# Design review: an antibody Fv against a PqqD family protein

The target was a PqqD family protein from Pseudomonadota, or possibly one domain of it.

Target sequence: MSFDRIRRAFADGRLTANPLDDGSGVVLDTAGERLLTMNATGMALVQAIEAGTTDEAALTEVLTSRFEVDQERALADLRQFVERLVEALN

Starting Fv: VH: EVQLQQSGPELVKPGASVKISCKASGYTFTNYRMNWVKQSHGKSLEWIGDIDTGTGKTSYNQKFKARATLTVDKSSSTAYMELRSLTSEDSAVYYCVKSVYMPPFGFQEFVWGTGTTVTVSS VL: DIVMTQSPASLAVSLGQRATISCRASKSLSDRSRSLMHWYQQKPGQPPKLLIYLVSKLISGVPVRFSGSGSGTDFTLNIHPVEEEDVATYYCQHLEPLRLTFGSGTKLEIK

This is the structural model for those sequences.
């Protein structure tokens, strides 16, 4: 599953999360030597994945509980985000 | 691995046009924007414009809009920048730069191409 | 509309000495925005490469003779000791969405 690939990238040190005080931050891609910027929503999502949450429903709940978006929109946004992040790891 | 391979150096005469290519690999070309940036000899970097590679929709720096044309060929995953009516001030290194911006997450990324030197001389 | 101004525009430093490059934001940054300051190294004929991120964090493989610091509107890149391979142009960048913006650049040469 694509979520588990992201979790493994954090576990392997390929990705490193760098949160800032406001909840936003950057993810460093060590292989590509590049920065992936994130707002607080994006950081919350990648940190949940890093911590072991790789279930789509649970991750969708991270978005809906924090950001007052309906479940359908949150699911669509989550899928697009994960697709882009996985593509960055290729 | 993401790669943006640009075409080789160009030597052109004043008044001519140049068309530079940027071949993308390692990602889904149509999901990202392609930017073009000019770097004059040891000077700051200037943004020329960008193109949504999926829709073909373009945005241009006002300074370049009359002379620059950005296009894509989706089938070869190649972006192009054409610059017309060249002068010696156009002698520079030109870069393509892949970018994405996903507002719900503030997600942003930039990947640079290999660069193309353009020399305009008589 | 934040402009990043670097000084000096160029400097020549003897091998083994210290190079100090400054970057100043045109207006005050929020406390958190200040952390989004990065440094790039660009060698002739190559694209810029990320050197330091989040003010002071070194990219893997960058020698510890490079260091970054700063606060408020003022940020500094230090190279000590300077080696021949460090000849390059250095750019600071404040990460803003929508536009690729860099500081004015500082060219480092060996005396």
């Amino acid at each position: 599953m694509s979520f588990d690939r992201i979790r493994r990238a954090f576990a392997d040190g390929r990705l490193t999360a760098n949160p800032l005080d406001d909840g936003s931050g950057v993810v460093l891609d060590t292989a590509g030597e590049r920065l992936l910027t994130m707002n607080a929503t994006g950081m919350a999502l990648v940190q949940a994945i890093e911590a072991g949450t790789t279930d789509e429903a649970a991750l969708t709940e991270v978005l809906t509980s924090r950001f007052e978006v309906d479940q359908e929109r949150a699911l669509a946004d989550l899928r697009q985000f994960v697709e882009r992040l996985v593509e960055a790891l290729n | 691995e993401v790669q943006l391979q640009q075409s080789g150096p160009e030597l052109v005469k004043p008044g001519a046009s140049v068309k530079i290519s940027c071949k993308a690999s390692g990602y889904t070309f149509t999901n990202y924007r392609m930017n073009w940036v000019k770097q004059s000899h040891g000077k700051s970097l200037e943004w020329i414009g960008d193109i949504d590679t999926g829709t073909g929709k373009t945005s241009y720096n006002q300074k370049f809009k009359a002379r620059a044309t950005l296009t894509v060929d989706k089938s070869s995953s190649t972006a192009y920048m054409e610059l017309r009516s060249l002068t010696s001030e156009d002698s520079a290194v030109y870069y393509c730069v892949k970018s994405v911006y996903m507002p719900p997450f503030g997600f942003q990324e930039f990947v640079w191409g290999t660069g193309t030197t353009v020399t305009v001389s008589s | 509309d934040i402009v990043m101004t670097q000084s000096p525009a160029s400097l020549a430093v003897s091998l083994g000495q210290r190079a100090t490059i400054s970057c100043r934001a045109s207006k005050s940054l929020s406390d958190r925005s200040r952390s989004l300051m990065h440094w790039y190294q660009q060698k002739p004929g190559q694209p810029p490469k990320l050197l330091i991120y989040l003010v002071s964090k070194l990219i893997s493989g960058v020698p510890v003779r490079f260091s970054g610091s700063g606060s408020g509107t003022d940020f500094t890149l230090n190279i000590h000791p300077v080696e021949e391979e460090d000849v390059a142009t250095y750019y600071c960048q404040h990460l803003e969405p929508l536009r690729l913006t860099f500081g004015s650049g500082t060219k480092l040469e060996i005396k």

The site spanned a largely hydrophobic strand surface, including Leu28, Leu35 and the charged Arg34, and a helical face bearing Phe81, Arg84 and Glu87. Binder residues are marked HC (heavy chain) or LC (light chain), and unmarked residues belong to the target. Numbering is sequential along each chain and follows no antibody scheme.

All structures and outcomes came from computation, not experiment. Each trial was compared with the template, the best design up to that point.

## 1. LC Arg32→Lys

LC Arg32, in CDR-L1, only grazed Asp22. Its swap to lysine matched the template in silico and was not kept. Lysine packed against Asp22, but one flexible cation apparently served as well as another.

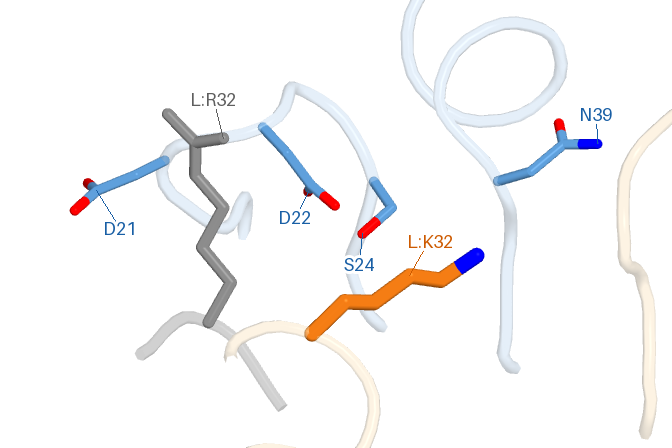
LC Arg32→Lys near Asp21 and Asp22, with the old side chain gray, the new one orange and target residues blue. The close-ups each come from a single predicted structure, whose polar contacts are dashed; a bond that most other predictions lack is treated as absent in the text.

## 2. HC Glu109→Lys

This swap reversed the charge of a CDR-H3 glutamate that lay against Leu36 and formed a salt bridge with Arg34. The variant underperformed badly in silico. No reliable pose emerged, plausibly because attraction to Arg34 had become repulsion.

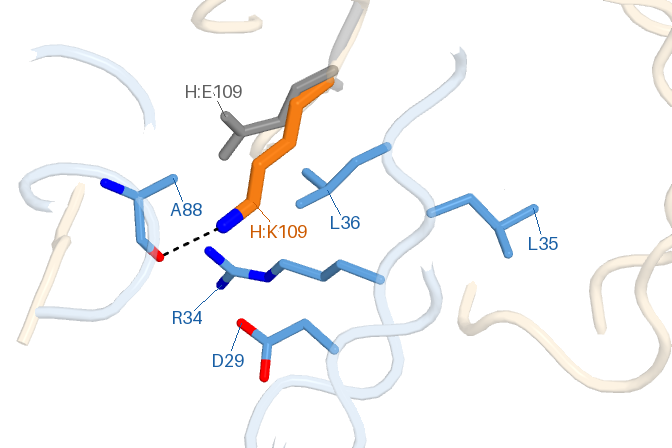
HC Glu109→Lys with Arg34, Leu35 and Leu36.

## 3. HC Tyr27→Phe, HC Thr28→Ser, LC Tyr53→Arg

In CDR-H1, HC Tyr27 rested against Glu87 and HC Thr28 hydrogen-bonded to it, while the framework residue LC Tyr53 covered Asn18, Leu28 and Leu35. Together the swaps underperformed by a wide margin in silico. The complex could not be modelled confidently. Arginine beside two leucines was the harshest change chemically, but its effect was not isolated.

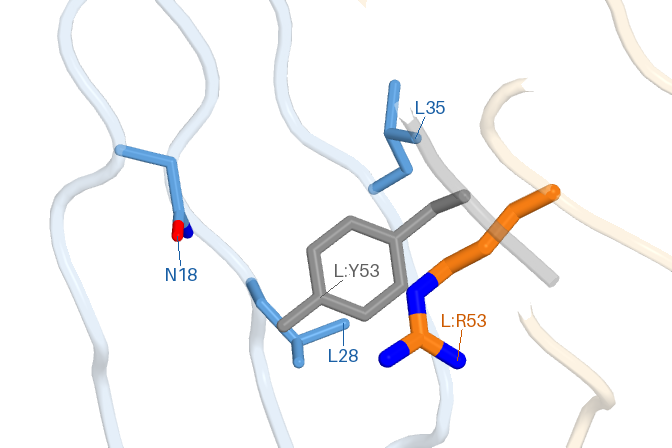
LC Tyr53→Arg with Asn18, Leu28 and Leu35.

## 4. LC Tyr53→Ala

Alanine removed the ring that lay over Asn18, Leu28 and Leu35. In silico, this design greatly underperformed the template. Alanine reached only Leu28, and contacts shifted in both chains, suggesting that the ring helped seat the Fv on the strands.

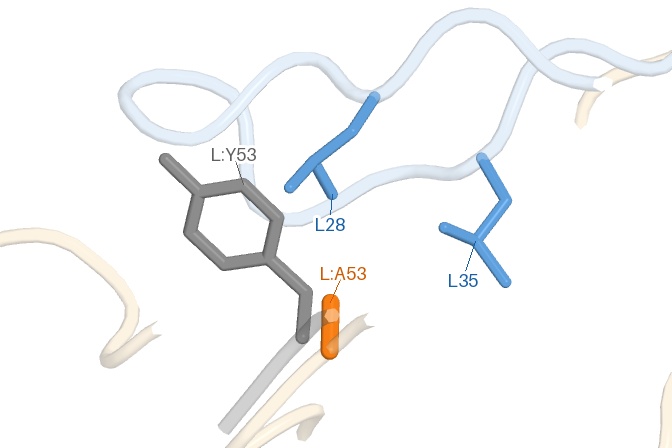
LC Tyr53→Ala near Leu28 and Leu35, with the old binder laid onto the new pose.

## 5. HC Met102→Leu

HC Met102, in CDR-H3, contacted Gln80, Phe81 and Arg84. The leucine variant outperformed the starting design in silico and became the template. Its partners were unchanged, so contacts did not explain the gain, though a less flexible hydrophobe may have settled there more readily.

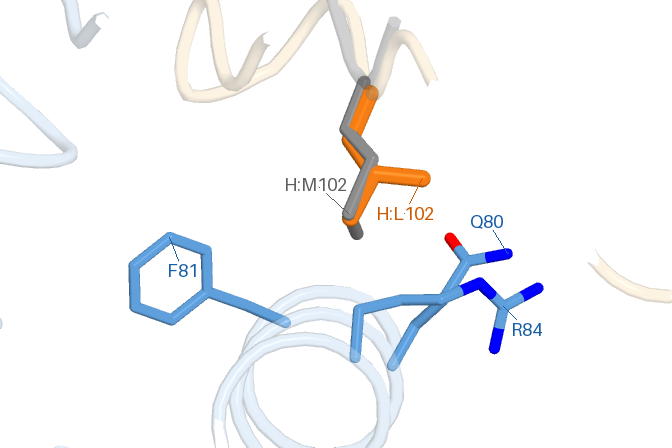
HC Met102→Leu beside Gln80, Phe81 and Arg84.

## 6. LC Leu54→Arg

In the new template, LC Leu54 of CDR-L2 touched Asn18, Leu20 and Val26. Arginine underperformed it in silico. The new side chain lost Asn18 and kept the two hydrophobic partners, which probably made poor surroundings for a charge.

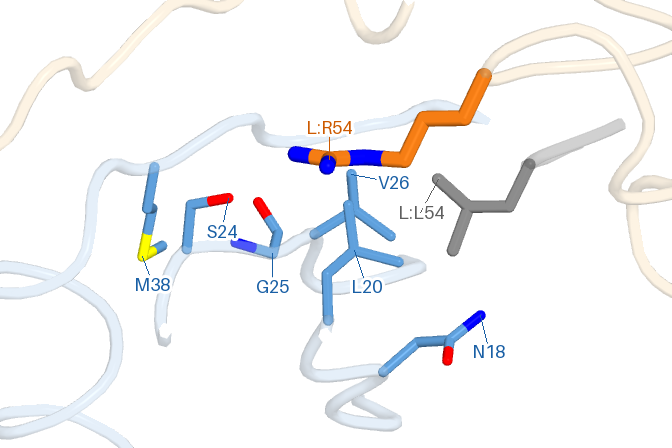
LC Leu54→Arg among Asn18, Leu20 and Val26.

## 7. HC Thr28→Leu, HC Asn31→Gly, HC Leu102→Trp

HC Thr28 and HC Asn31 both hydrogen-bonded to Glu87, the latter also touching Arg84, and HC Leu102 met Gln80, Phe81 and Arg84. The combination underperformed heavily in silico. Both CDR-H1 positions were left with only backbone hydrogen bonds, while tryptophan extended to Asp77. Lost polar contacts, added bulk or both could have been responsible.

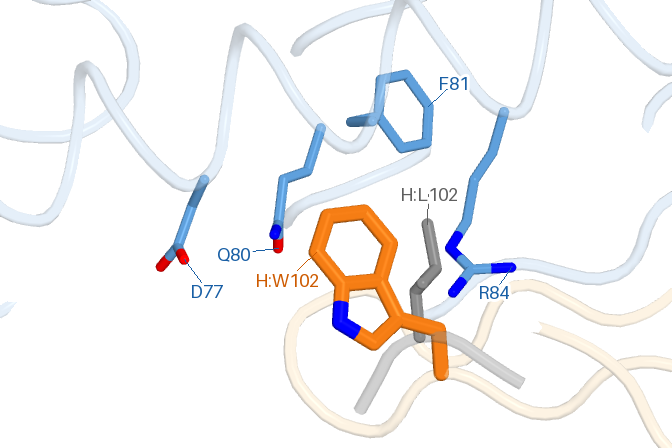
HC Leu102→Trp with Asp77, Gln80, Phe81 and Arg84.

## 8. HC Asn31→Asp

This swap put a charge on the residue that leaned on Arg84 and hydrogen-bonded to Glu87. The result underperformed in silico. Aspartate gained a salt bridge with Arg84 but sat close to Glu87, where repulsion and the lost hydrogen bond likely outweighed the benefit.

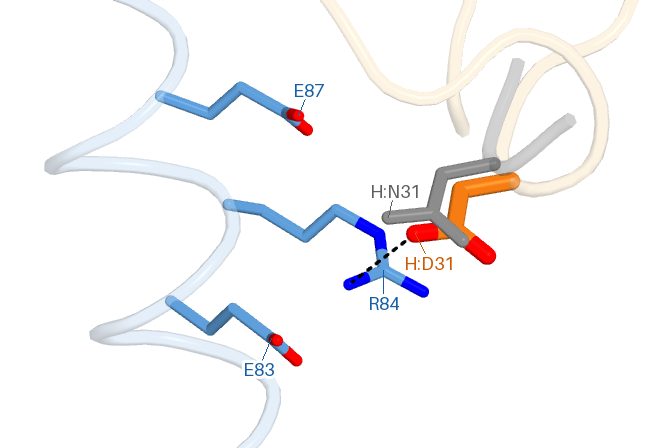
HC Asn31→Asp near Glu83, Arg84 and Glu87.

## 9. HC Tyr32→Gln, HC Gly106→Thr, LC Tyr53→Asn

HC Tyr32 of CDR-H1 packed against Arg84 and Glu87, hydrogen-bonding to the latter. HC Gly106 of CDR-H3 skimmed Thr37, Met38 and Asn39, and LC Tyr53 covered Leu28 and Leu35. In silico, the triple swap underperformed severely. It gave no dependable pose, perhaps because two aromatic supports disappeared at once.

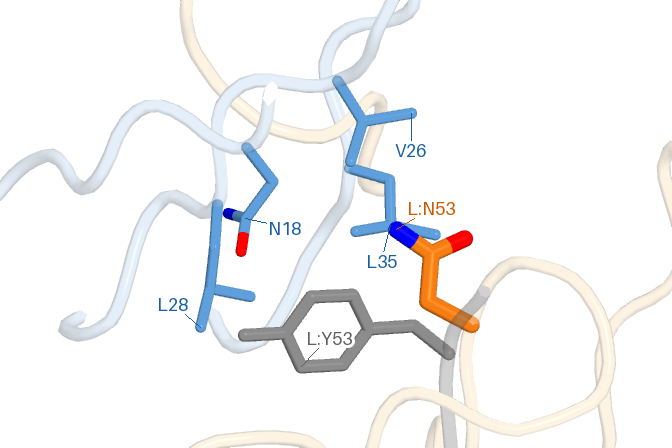
LC Tyr53→Asn near Leu28 and Leu35, with the variant laid onto the earlier design's pose.

## 10. HC Tyr32→Arg

Arginine replaced the tyrosine that lay across Arg84 and bonded to Glu87. It underperformed sharply in silico. A salt bridge formed with Glu87, but the new charge sat beside Arg84, and HC Thr28 lost a hydrogen bond to Glu87. As in trial 8, pairing with one charge apparently meant opposing its neighbor.

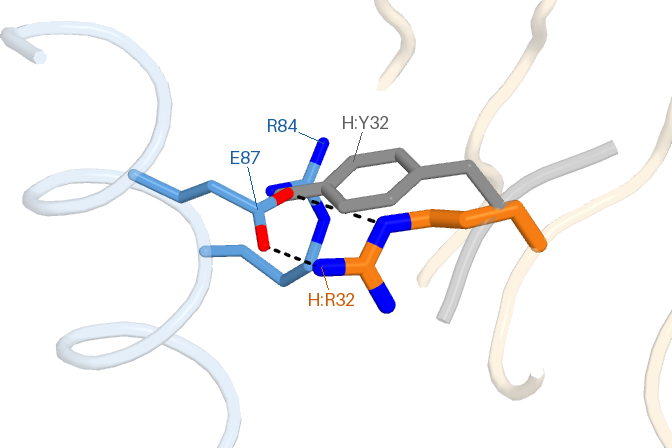
HC Tyr32→Arg with Arg84 and Glu87.

## 11. HC Leu102→Trp

Here tryptophan alone replaced the leucine touching Gln80, Phe81 and Arg84. The variant underperformed by a large margin in silico. The indole added Asp77, but HC Asn31 and HC Tyr32 lost their packing against Arg84, as did HC Pro104 against Asp77. Its bulk probably displaced these neighbors, which could also account for trial 7.

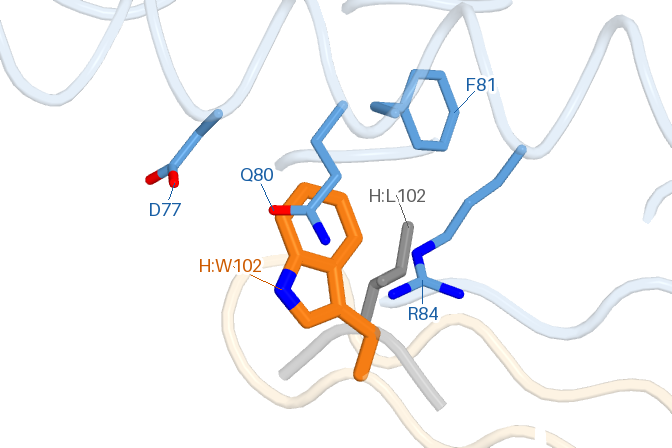
HC Leu102→Trp beside Asp77, Gln80, Phe81 and Arg84.

## 12. HC Phe107→Tyr, LC Arg32→Lys, LC Tyr53→Arg

HC Phe107 of CDR-H3 sat against Leu36, Met38 and Phe81. LC Arg32 had a salt bridge with Asp22 in this template, and LC Tyr53 covered Leu28 and Leu35. This set greatly underperformed in silico and could not be placed with confidence. Given trials 1 and 4, losing LC Tyr53 was the likeliest cause.

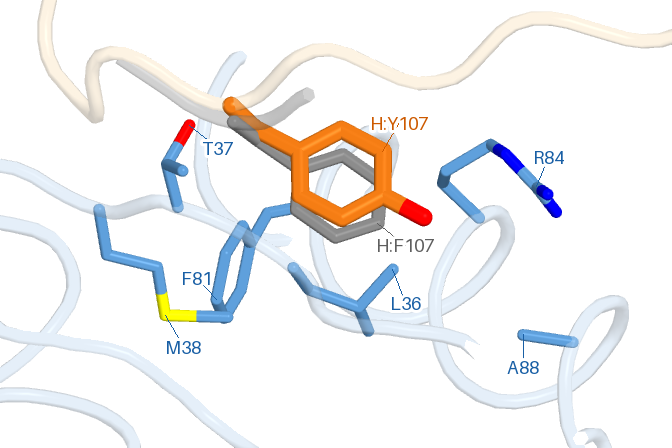
HC Phe107→Tyr with Leu36, Met38 and Phe81.

## 13. HC Phe107→Tyr

A single hydroxyl was added to the ring contacting Leu36, Met38 and Phe81. The design outperformed the template in silico and replaced it, carrying HC Leu102 along. Tyrosine kept the same partners and showed no new hydrogen bond, leaving the gain unexplained. The result pointed to the LC swaps as the problem in trial 12.

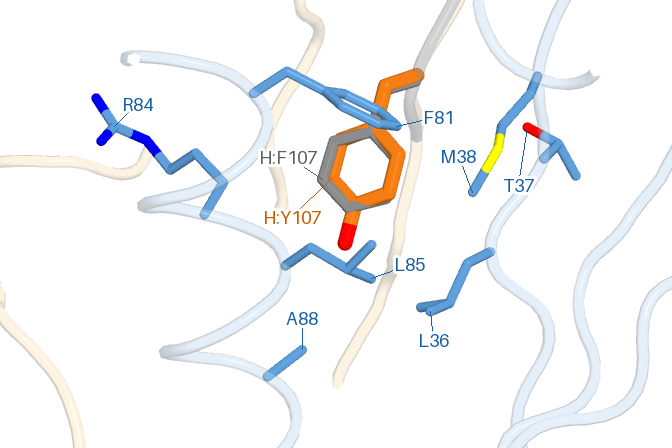
HC Phe107→Tyr among Leu36, Met38, Phe81 and Leu85.

## 14. HC Asn31→Gln, HC Leu102→Asn, HC Phe105→Tyr

HC Asn31 touched Arg84, and HC Leu102 met Gln80, Phe81 and Arg84. HC Phe105 of CDR-H3 filled a pocket formed by Thr41, Gly42, Leu45, Leu63, Asp77 and Phe81. The swaps underperformed badly in silico. Tyrosine stayed in the pocket and bonded to the Leu78 backbone, but the two new amides scarcely reached the target. Lost packing was a plausible cause, although burying a hydroxyl may also have carried a cost.

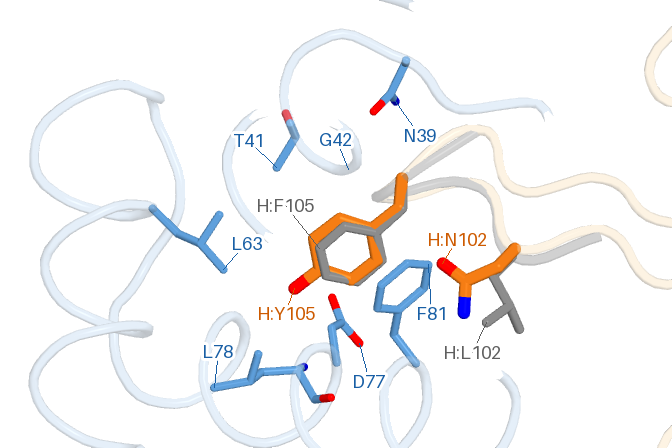
HC Phe105→Tyr and HC Leu102→Asn with Leu63, Asp77, Leu78 and Phe81.

## 15. HC Glu109→Asp, LC Arg32→Ser, LC Ile59→Leu

HC Glu109 paired with Arg34 and touched Leu36, LC Arg32 lay against Asp22, and LC Ile59 of CDR-L2 met Leu28. In silico the combination outperformed the template, and all three swaps were carried forward. Aspartate kept the salt bridge and also packed against Arg34, serine hydrogen-bonded to Asp22 and touched Leu20, and leucine added Glu33. A closer overall fit may have helped, but no single swap could be credited.

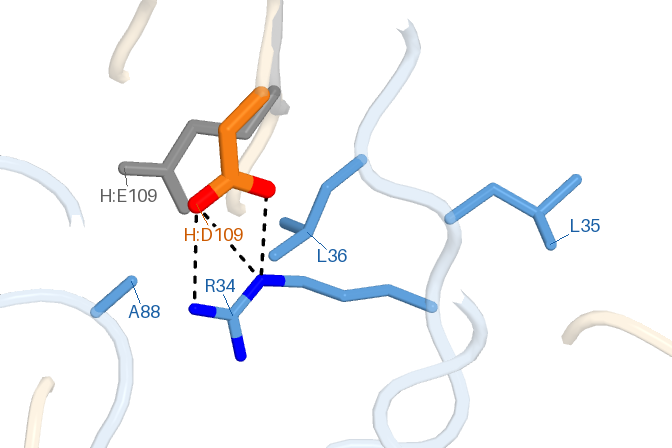
HC Glu109→Asp beside Arg34 and Leu36.

## 16. HC Thr53→Ile, HC Gly106→Val, LC Ser32→Gly

HC Thr53 of CDR-H2 had no consistent target contact, HC Gly106 brushed Thr37 through Asn39, and LC Ser32 engaged Leu20 and Asp22. The variant underperformed in silico. Isoleucine found no steady partner, valine met Asn39, and the new glycine only grazed Asp21. Losing the Asp22 hydrogen bond or restricting the CDR-H3 backbone could have been to blame.

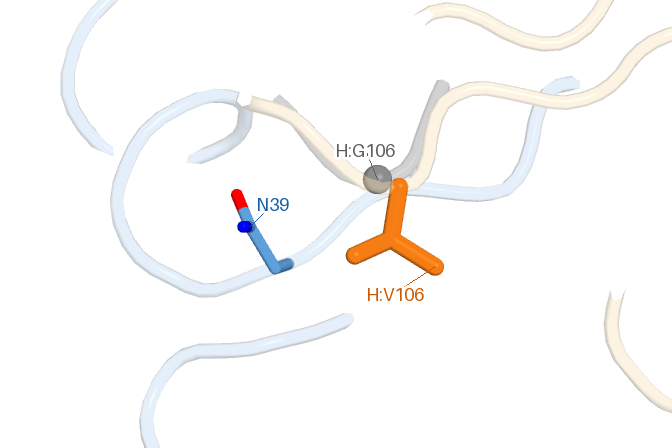
HC Gly106→Val next to Asn39.

## 17. LC Leu54→Tyr

LC Leu54 now rested against Asn18 and Val26. Tyrosine underperformed it in silico, despite bonding to the Asn18 backbone and contacting Leu20, Gly25 and Val26. These contacts did not explain the loss, though the position may have disfavored larger, more polar residues, as with arginine.

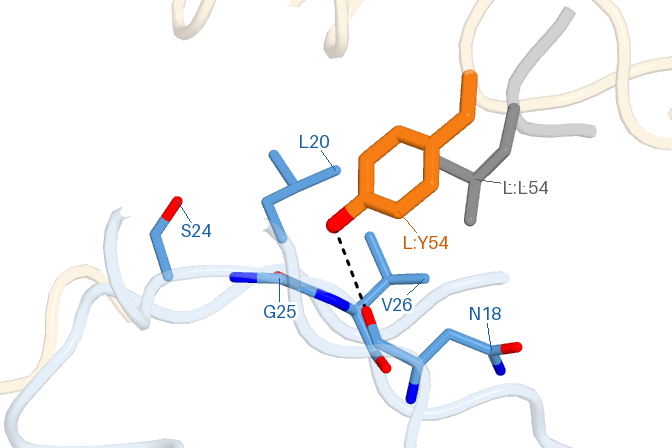
LC Leu54→Tyr among Asn18, Leu20, Gly25 and Val26.

## 18. HC Val111→Ala, LC Tyr53→Arg, LC Leu54→Phe

HC Val111 of CDR-H3 touched Arg34, LC Tyr53 covered Leu28 and Leu35, and LC Leu54 met Asn18 and Val26. Together the swaps underperformed heavily in silico. Phenylalanine reached Leu20 and Val26, but alanine and arginine held no steady contact, and LC His38 lost Leu35. The outcome was consistent with every other removal of LC Tyr53, though the other swaps may have contributed.

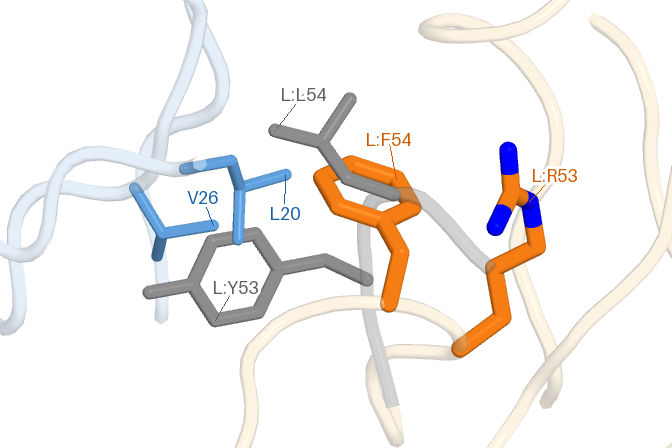
LC Leu54→Phe and LC Tyr53→Arg near Leu20 and Val26, with the old binder laid onto the new pose.

## The final design and what the predictions favored

The best design came from trial 15: VH: EVQLQQSGPELVKPGASVKISCKASGYTFTNYRMNWVKQSHGKSLEWIGDIDTGTGKTSYNQKFKARATLTVDKSSSTAYMELRSLTSEDSAVYYCVKSVYLPPFGYQDFVWGTGTTVTVSS VL: DIVMTQSPASLAVSLGQRATISCRASKSLSDSSRSLMHWYQQKPGQPPKLLIYLVSKLLSGVPVRFSGSGSGTDFTLNIHPVEEEDVATYYCQHLEPLRLTFGSGTKLEIK

It carried HC Met102→Leu, HC Phe107→Tyr, HC Glu109→Asp, LC Arg32→Ser and LC Ile59→Leu. It far outperformed the starting Fv in silico, and its interface was predicted with confidence.

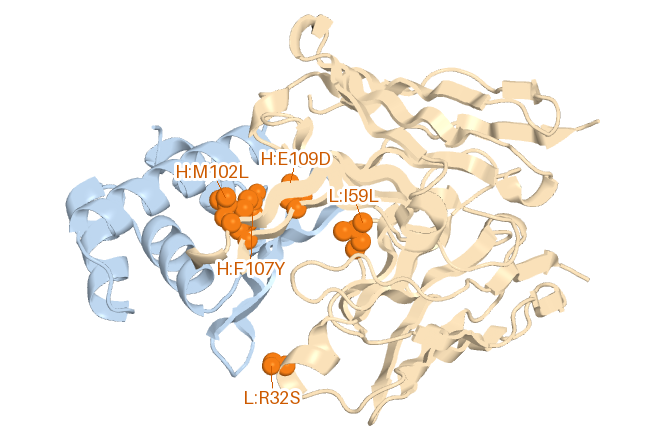
The final complex, with the target pale blue, the binder pale orange and side chains that differ from the start as orange spheres.

The predictions favored a hydrophobic CDR-H3 core, with a compact leucine at HC 102 and tyrosine at HC 107 against Phe81. HC Phe105 filled the adjoining pocket, though it was never varied alone, and the loop's backbone bonded to Thr37 and Asn39. An acidic residue at HC 109 suited Arg34, while the neutral HC Thr28, HC Asn31 and HC Tyr32 suited the opposite charges of Arg84 and Glu87. On the strands, the models favored the ring of LC Tyr53 and leucine at LC 54. LC Ser32 and LC Leu59 were supported only as part of a group.

The predictions argued against a positive charge facing Arg34, charged side chains beside both Arg84 and Glu87, tryptophan at HC 102, large polar residues at LC 54, and giving up LC Tyr53.